# Antibody recognition of a Lar family protein

The target was a Lar family restriction alleviation protein from Bacteroidales: MNKKVILPCPFCGEIPVLERQYLPASLCLSCKNDNCYVNPAIEITVFCKQNSDGFTFAPQFEQHENEIIEKWNKRNV

The starting antibody Fv, numbered sequentially along each chain, was: VH: EVQLVQSGGDLVQPGGSLRLSCAVSGFTIRLYYMTWVRQAPGRGLEWVSLITLVGKTYYADSVKGRFTISRDNSKNTLYLQMNSLRVEDTAVYYCARVGTYSESTDAFDYWGQGTLVTVSS VL: DIQMTQSPSALSASVGDRVTITCQASQDIDTRLNWYQQKPGKAPKLLIYDASKLHTGVPSRFSGGGSGTDFTFTISSLQPEDIATYYCHQYFSDPQTFGQGTKVELK

The two are predicted to dock like this:
Amino acid sequence: MNKKVILPCPFCGEIPVLERQYLPASLCLSCKNDNCYVNPAIEITVFCKQNSDGFTFAPQFEQHENEIIEKWNKRNV
Amino acid sequence: EVQLVQSGGDLVQPGGSLRLSCAVSGFTIRLYYMTWVRQAPGRGLEWVSLITLVGKTYYADSVKGRFTISRDNSKNTLYLQMNSLRVEDTAVYYCARVGTYSESTDAFDYWGQGTLVTVSS
Amino acid sequence: DIQMTQSPSALSASVGDRVTITCQASQDIDTRLNWYQQKPGKAPKLLIYDASKLHTGVPSRFSGGGSGTDFTFTISSLQPEDIATYYCHQYFSDPQTFGQGTKVELK
């Protein structure tokens, strides 16, 4: 699937960082700029697909990346 | 440089309460997951709790309902409120920063110096 | 819960020796494993993340490998400052768990 473009931080204009975490399985999108007085951050839970062995699982990061980017990009004027 | 400086360890009686503090510098605490890990005397490491960027909290079953992880972003400080303390909670408690995929995937990349909590009659 | 079993629980070696520690997971954890060093009276220090990747500033004599259930940690040439207890740590499944530790001593 095509990855959406991540817009700059709406408060400082710097490029935000998209991060993956395994425990809990999540995506985070945040402004890491030390000079930003806001440093906005959002986080979503990602689904984990249980493998056929019944015991291992894989976080579905790619399937959720556009979701968090859309939330970040949403600007209500 | 990244530093995590802990305080608040003490000797308390069973059933007592204690709050541990972890003041950080060299990074903005609100932008990282943070965690607590404990080590009973002469024993290995046990994960205790984690707080996410947006303030979601997670706990080991052994402390759930008794411990509360929190942070004060304006003070760049992480806390662990421990209530209904038991003898088995006796340990050195460490705070740590959780790394990200691009730097140190879900690893605890920087640790505080540890603080001893002793729960004894 | 995923159990992490380290071998050996203790070892003695001379300066310059190759030291190998193993960590076995009770189930497949892919590469979601880290290694920490803990010197007496000190906090743990991250050495290896994602099974094989060196954390910033870690000397190249440290290495890690493996995937699935069997993992190795190697010190290619033991130095006096490497005297410590070493822990593996899985972050595949809640609760996160650590191995019981391997104490490395000088002969």
């Amino acid at each position: 699937m095509n990855k959406k473009v991540i817009l700059p931080c709406p408060f400082c204009g710097e490029i935000p960082v998209l991060e993956r975490q395994y425990l809990p399985a999540s995506l985070c999108l945040s402004c890491k700029n030390d000079n930003c007085y806001v440093n906005p951050a959002i986080e979503i839970t990602v689904f984990c697909k249980q493998n056929s062995d019944g015991f291992t699982f894989a976080p579905q990061f790619e399937q959720h990346e556009n979701e968090i980017i859309e939330k970040w990009n949403k600007r209500n004027v | 440089e990244v530093q995590l400086v802990q305080s608040g360890g003490d000797l308390v009686q069973p059933g007592g309460s204690l709050r541990l503090s972890c003041a950080v510098s060299g990074f903005t605490i609100r932008l990282y997951y943070m965690t607590w890990v404990r080590q009973a005397p002469g024993r290995g490491l046990e994960w205790v709790s984690l707080i996410t960027l947006v303030g979601k909290t997670y706990y080991a079953d052994s402390v759930k309902g008794r411990f509360t992880i929190s942070r004060d972003n304006s003070k760049n400080t992480l806390y662990l409120q421990m209530n209904s303390l038991r003898v088995e909670d006796t340990a050195v408690y460490y705070c740590a920063r959780v790394g990200t995929y691009s730097e140190s995937t879900d690893a605890f990349d920087y640790w505080g110096q540890g603080t001893l909590v002793t729960v004894s009659s | 819960d995923i159990q992490m079993t380290q071998s050996p629980s203790a070892l003695s070696a001379s300066v310059g020796d190759r030291v190998t520690i193993t960590c076995q997971a009770s189930q497949d954890i892919d590469t979601r494993l880290n290694w920490y060093q803990q010197k007496p009276g000190k906090a743990p220090k991250l050495l290896i993340y994602d099974a094989s990747k060196l954390h910033t500033g870690v000397p190249s004599r440290f290495s890690g490998g493996g995937s699935g259930t069997d993992f190795t940690f190697t010190i290619s040439s033991l130095q006096p400052e490497d005297i410590a207890t070493y822990y593996c740590h899985q972050y595949f499944s809640d609760p996160q768990t650590f191995g019981q530790g391997t104490k490395v001593e000088l002969k």

All structures and outcomes were computed rather than measured, with each edit's effect inferred from the predicted interface.

## The heavy-chain loops

The first mutant combined heavy-chain T to D at position 28, V to F at 54 and D to E at 106. Carrying these, the antibody was probably a far weaker binder than the starting design, which remained the incumbent. Originally, T28 had grazed target D34, V54 had rested against target I42 and E43, and D106 had hydrogen-bonded to the backbone of target Y22 and L23. The mutant could not be placed reliably, leaving the cause unresolved.

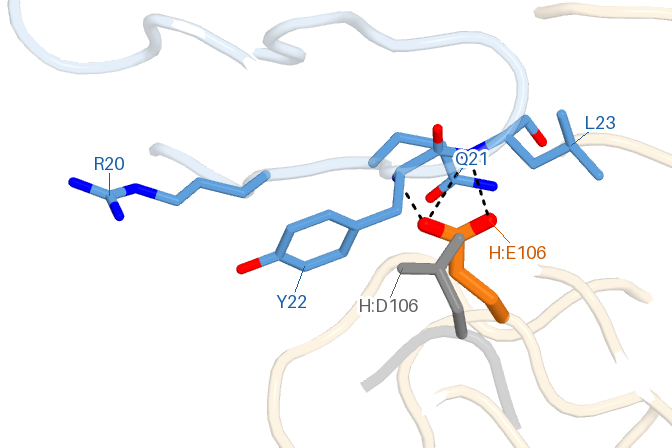
Heavy-chain D to E at 106 near target Q21, Y22 and L23, with old side chains gray, new ones orange and target residues blue. Here and below, any dashes link polar atoms that lie close in one sampled model; only those that persist from model to model count as bonds in the text.

Introducing heavy-chain L to F at position 31, in CDR-H1, brought no appreciable shift in predicted binding, and the incumbent stayed. Like leucine, the ring lay against target K32 and N39, and the backbone hydrogen bond to K32 persisted.

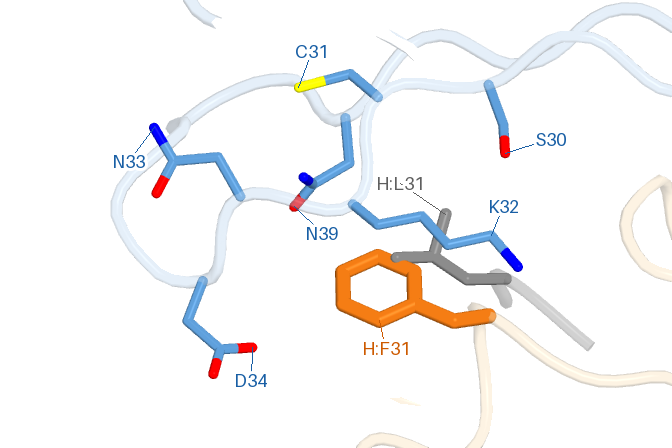
Heavy-chain L to F at 31 near target K32 and N39.

## Around target Y22 and L23

By the prediction, light-chain R to K at position 32, Y to T at 91 and F to S at 92 together likely diminished binding greatly. R32 and Y91 had packed against target Y22, and F92 against target T56. Losing two rings may have stripped away needed surface, but no dependable pose emerged to show it.

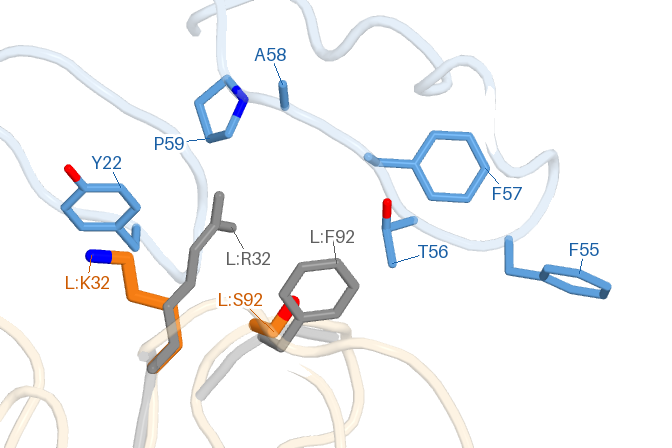
Light-chain R to K at 32 and F to S at 92 near target Y22 and T56.

The mutant with heavy-chain Y to H at position 33, T to V at 52 and D to I at 106 was predicted to bind far worse. Y33 and T52 had hydrogen-bonded to target E43, and D106 to the target backbone. Valine and isoleucine side chains cannot form such bonds, although an uncertain pose again prevented a firm explanation.

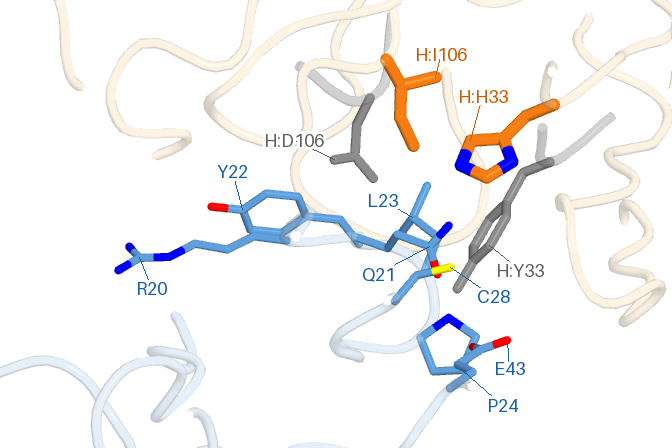
Heavy-chain Y to H at 33 and D to I at 106 near target Y22, L23 and E43.

Carrying heavy-chain T to N at position 105 with light-chain F to R at 92 and S to F at 93, the antibody was probably weaker than the incumbent. Position 105 made no lasting contact either way. R92 only brushed the target, and F93 took over the packing on target T56, apparently without compensating.

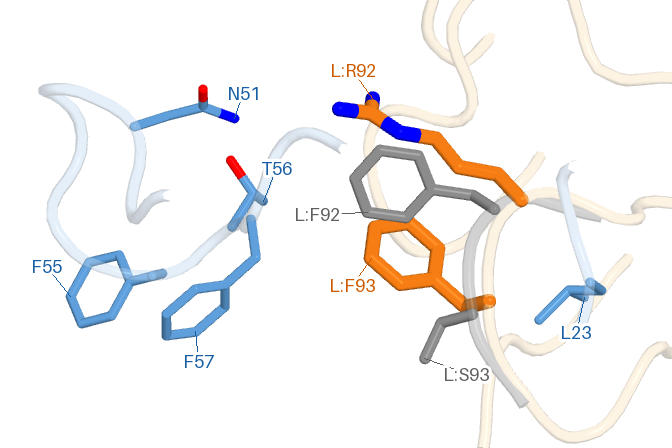
Light-chain F to R at 92 and S to F at 93 near target L23 and T56.

Introducing light-chain Q to A at position 96, in CDR-L3, improved predicted binding, and this mutant became the incumbent. Glutamine had pressed against target L23, which alanine scarcely reached. Elsewhere, heavy-chain L53, K56 and Y101 gained contacts with target E43, T45 and E19, respectively. Removing a polar side chain from beside a leucine may have let the whole antibody settle more favorably.

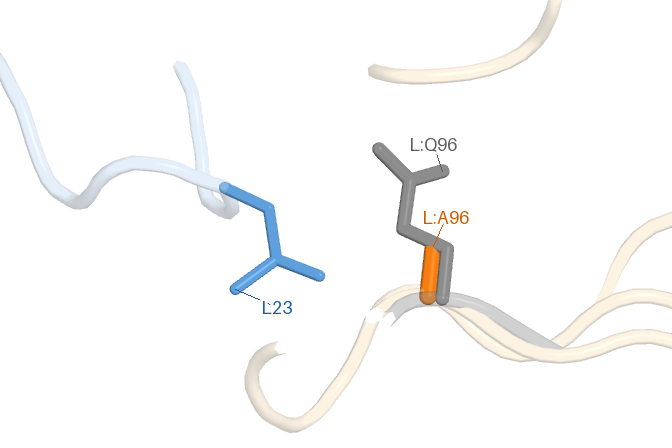
Light-chain Q to A at 96 near target L23.

## Target K32 and the strand bearing E19 and Q21

In the prediction, heavy-chain L to H at position 31 and T to N at 100, with light-chain R to H at 32, likely diminished binding. Heavy-chain H31 added hydrogen bonds to target D34 and the K32 backbone but stopped packing on N39. N100 preserved threonine's contacts with target E19, while light-chain H32 lacked arginine's hydrogen bond to target Y22. No single edit could be blamed.

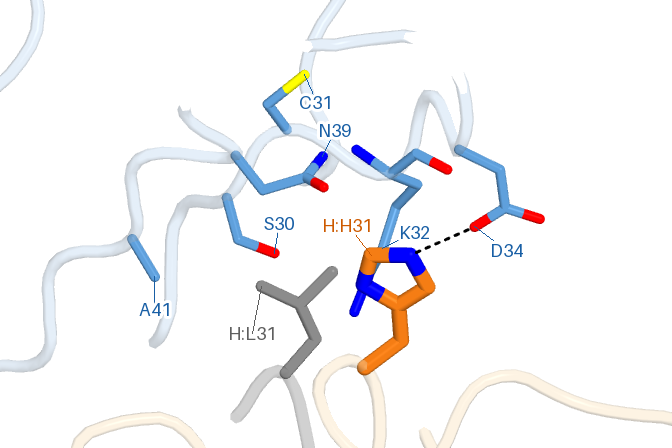
Heavy-chain L to H at 31 near target K32, D34 and N39.

The mutant with heavy-chain Y to R at position 33, L to I at 53 and Y to V at 101 was predicted to bind better and became the incumbent. The pose shifted. R33 gave up tyrosine's hydrogen bonds to target S26 and E43 for one to Q21, I53 packed on target A41 as well as C28, and V101 bonded through its backbone to target E19. The gain belonged to the set as a whole.

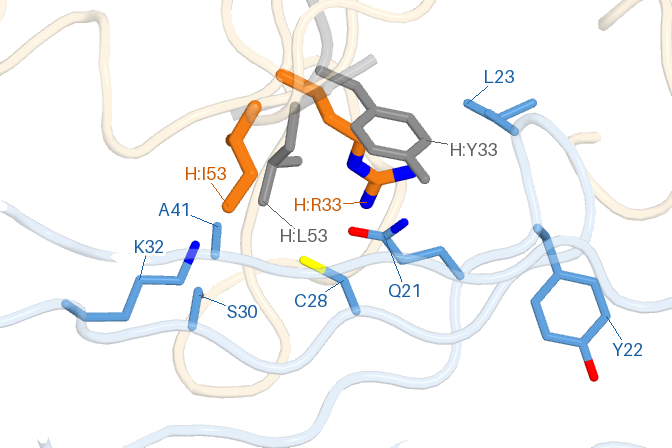
Heavy-chain Y to R at 33 and L to I at 53 near target Q21, C28 and A41.

Carrying heavy-chain K to N at position 56 and S to E at 104, with light-chain R to H at 32, the antibody was probably a weaker binder. N56 hydrogen-bonded to target E43, previously free position 104 formed a salt bridge with target R20, and light-chain H32 bonded to target Y22. These additions may have been outweighed by heavy-chain L50 leaving target L23 and V101 leaving E19.

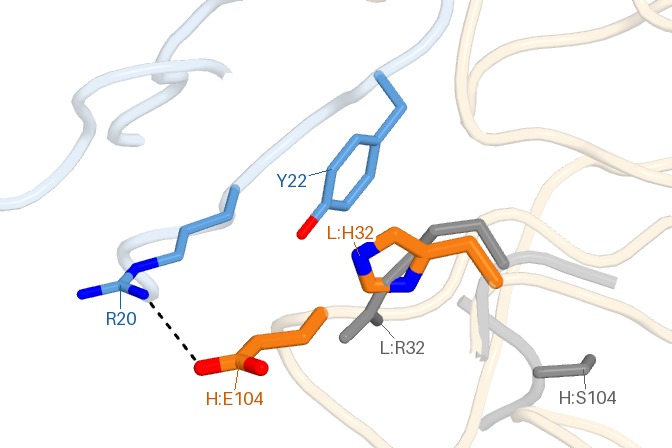
Light-chain R to H at 32 and heavy-chain S to E at 104 near target Y22 and R20.

## The target's 22–24 and 55–58 loops

Introducing heavy-chain L to F at position 31 and D to S at 106, with light-chain F to T at 92, lowered predicted binding. Serine lost aspartate's hydrogen bond to the target Y22 backbone, and T92 met target F57 instead of T56 and A58. F31 kept its contacts and had earlier been neutral alone, so the other edits were likelier causes.

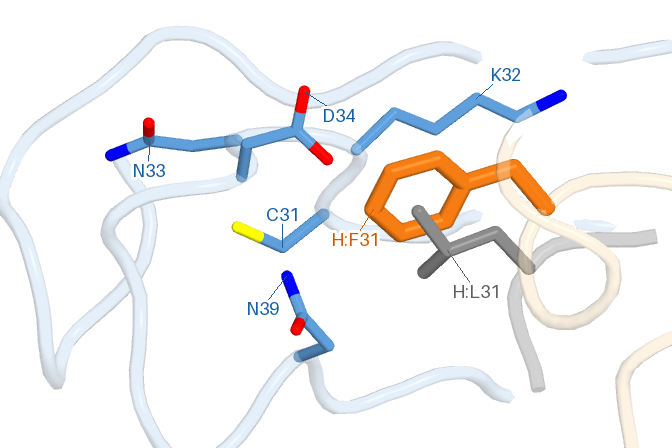
Heavy-chain L to F at 31 near target K32, D34 and N39.

By the prediction, heavy-chain R to G at position 33 and T to I at 52, with light-chain F to L at 92, likely left binding unchanged, and the incumbent stayed. Glycine abandoned target Q21, but heavy-chain D106 picked up packing there. I52 still touched target E43, and L92 lay against target Y22 and A58. Heavy-chain R33 thus seemed dispensable in this combination.

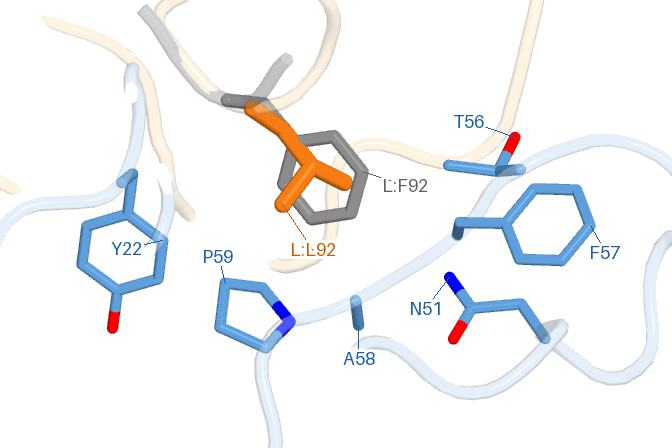
Light-chain F to L at 92 near target Y22, T56 and A58.

The mutant with heavy-chain L to I at position 50 and Y to N at 58, plus light-chain Y to E at 91, was predicted to bind far worse. I50 retained target L23, but N58 largely withdrew from target P24, and E91 from Y22 and L23. Heavy-chain D106 also lost its bond to the target backbone. Polar replacements for two rings plausibly suited this nonpolar patch poorly.

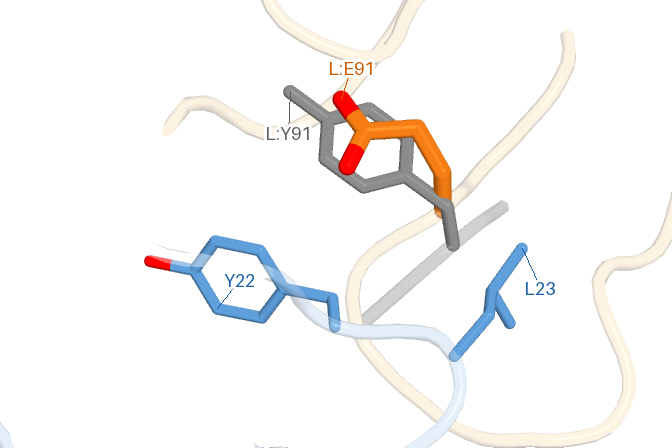
Light-chain Y to E at 91 near target Y22 and L23.

## The flanking loops and target A41

Carrying heavy-chain T to S at position 28 and V to I at 54, with light-chain Y to L at 91, the antibody was probably far weaker. S28 still grazed target D34, I54 lost target I42, and L91 held target L23 but not Y22. The bond from heavy-chain D106 to the Y22 backbone vanished again, suggesting that light-chain Y91 helped organize this region.

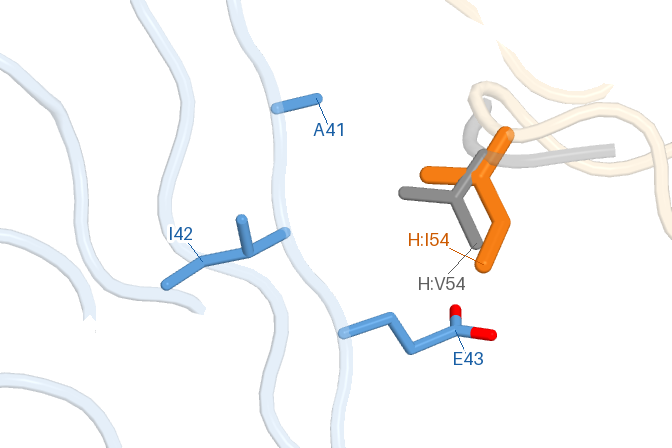
Heavy-chain V to I at 54 near target A41, I42 and E43.

Introducing heavy-chain L to H at position 31 alone produced no real shift in predicted binding, and it was not retained. Histidine kept leucine's contacts with target K32 and N39 and added a hydrogen bond to D34, which perhaps merely replaced bonds to water.

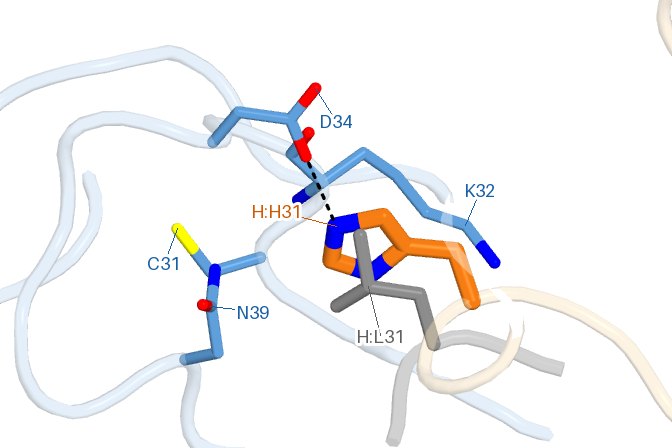
Heavy-chain L to H at 31 near target K32, D34 and N39.

In the prediction, heavy-chain I to V at position 53 and T to N at 100, with light-chain Y to W at 91, likely diminished binding. The shorter V53 hardly reached target C28 and A41, a possible source of the decline. N100 remained marginal at target E19, and W91 preserved the packing on target Y22 and L23.

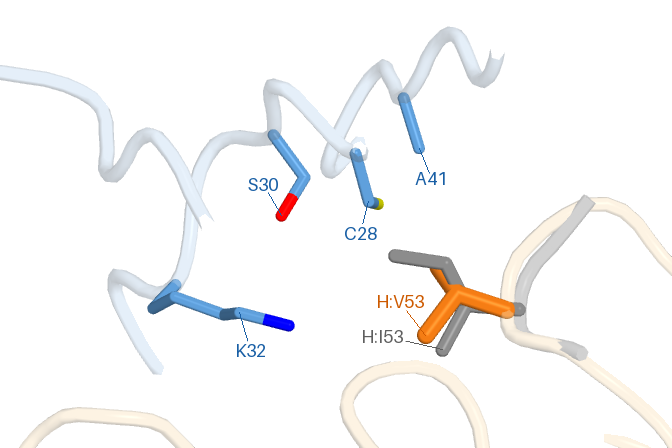
Heavy-chain I to V at 53 near target C28 and A41.

## The CDR3 loops around target L23

The mutant with heavy-chain L to H at position 31 and E to G at 103, plus light-chain D to M at 94, was predicted to bind better and became the incumbent. H31 again bonded to target D34, and position 103 made no steady contact before or after. M94 packed on target L23 and P24, where aspartate had made no lasting contact, and heavy-chain D106 regained its bond to the L23 backbone. Since H31 alone had been neutral, methionine's nonpolar contact was a plausible contributor, though never isolated.

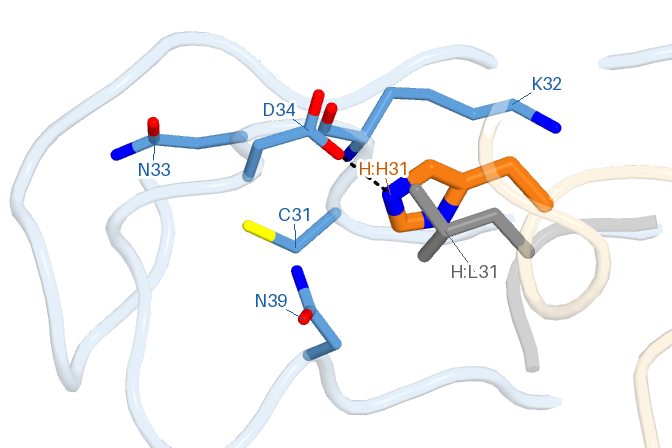
Heavy-chain L to H at 31 near target K32, D34 and N39.

Carrying heavy-chain K to M at position 56 and D to E at 106, with light-chain S to A at 93, the antibody was probably weaker than the incumbent. M56 forfeited lysine's salt bridge with target E43. The longer E106 held the backbone of target Y22 but lost L23, while position 93 stayed peripheral. Either lost polar contact could have contributed.

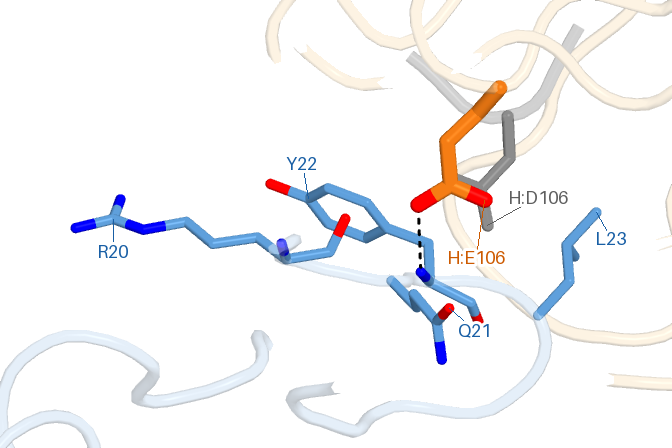
Heavy-chain D to E at 106 near target Q21, Y22 and L23.

## The whole interface

The best design was predicted to bind far better than the start, with a confidently modelled interface. It carried heavy-chain H31, R33, I53, V101 and G103, and light-chain M94 and A96.

Its sequence was: VH: EVQLVQSGGDLVQPGGSLRLSCAVSGFTIRHYRMTWVRQAPGRGLEWVSLITIVGKTYYADSVKGRFTISRDNSKNTLYLQMNSLRVEDTAVYYCARVGTVSGSTDAFDYWGQGTLVTVSS VL: DIQMTQSPSALSASVGDRVTITCQASQDIDTRLNWYQQKPGKAPKLLIYDASKLHTGVPSRFSGGGSGTDFTFTISSLQPEDIATYYCHQYFSMPATFGQGTKVELK

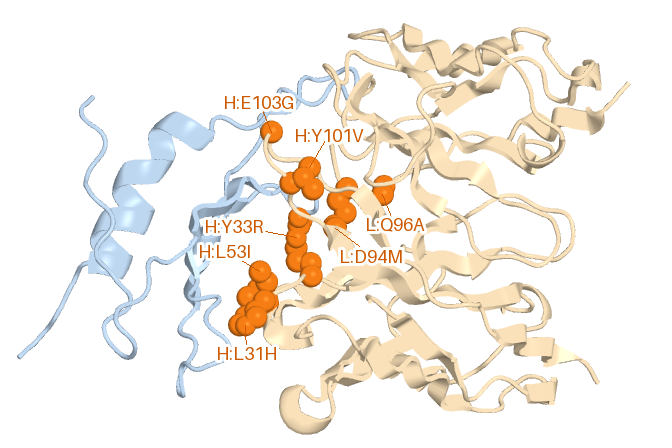
The final complex, with the target pale blue, the antibody pale orange and the changed side chains as orange spheres.

The predictions favored nonpolar cover for target Y22, L23 and P24, supplied by light-chain Y91 and M94 and heavy-chain Y58 and F108, with a small alanine at light-chain 96. They also favored aspartate at heavy-chain 106 to bond with that loop's backbone. Around this center, they preferred a sizable hydrophobic residue at light-chain 92 near target T56 to A58, heavy-chain I53 and V54 against target C28 and A41 to E43, and heavy-chain K56 opposite E43. Heavy-chain 31 accepted leucine, phenylalanine or histidine.

Every mutant replacing heavy-chain D106 or light-chain Y91 or R32 had lower predicted binding, as did those making light-chain 92 polar. Such edits always came with others, so the evidence for avoiding them was suggestive only. An extra hydrogen bond or salt bridge did not by itself ensure a predicted gain.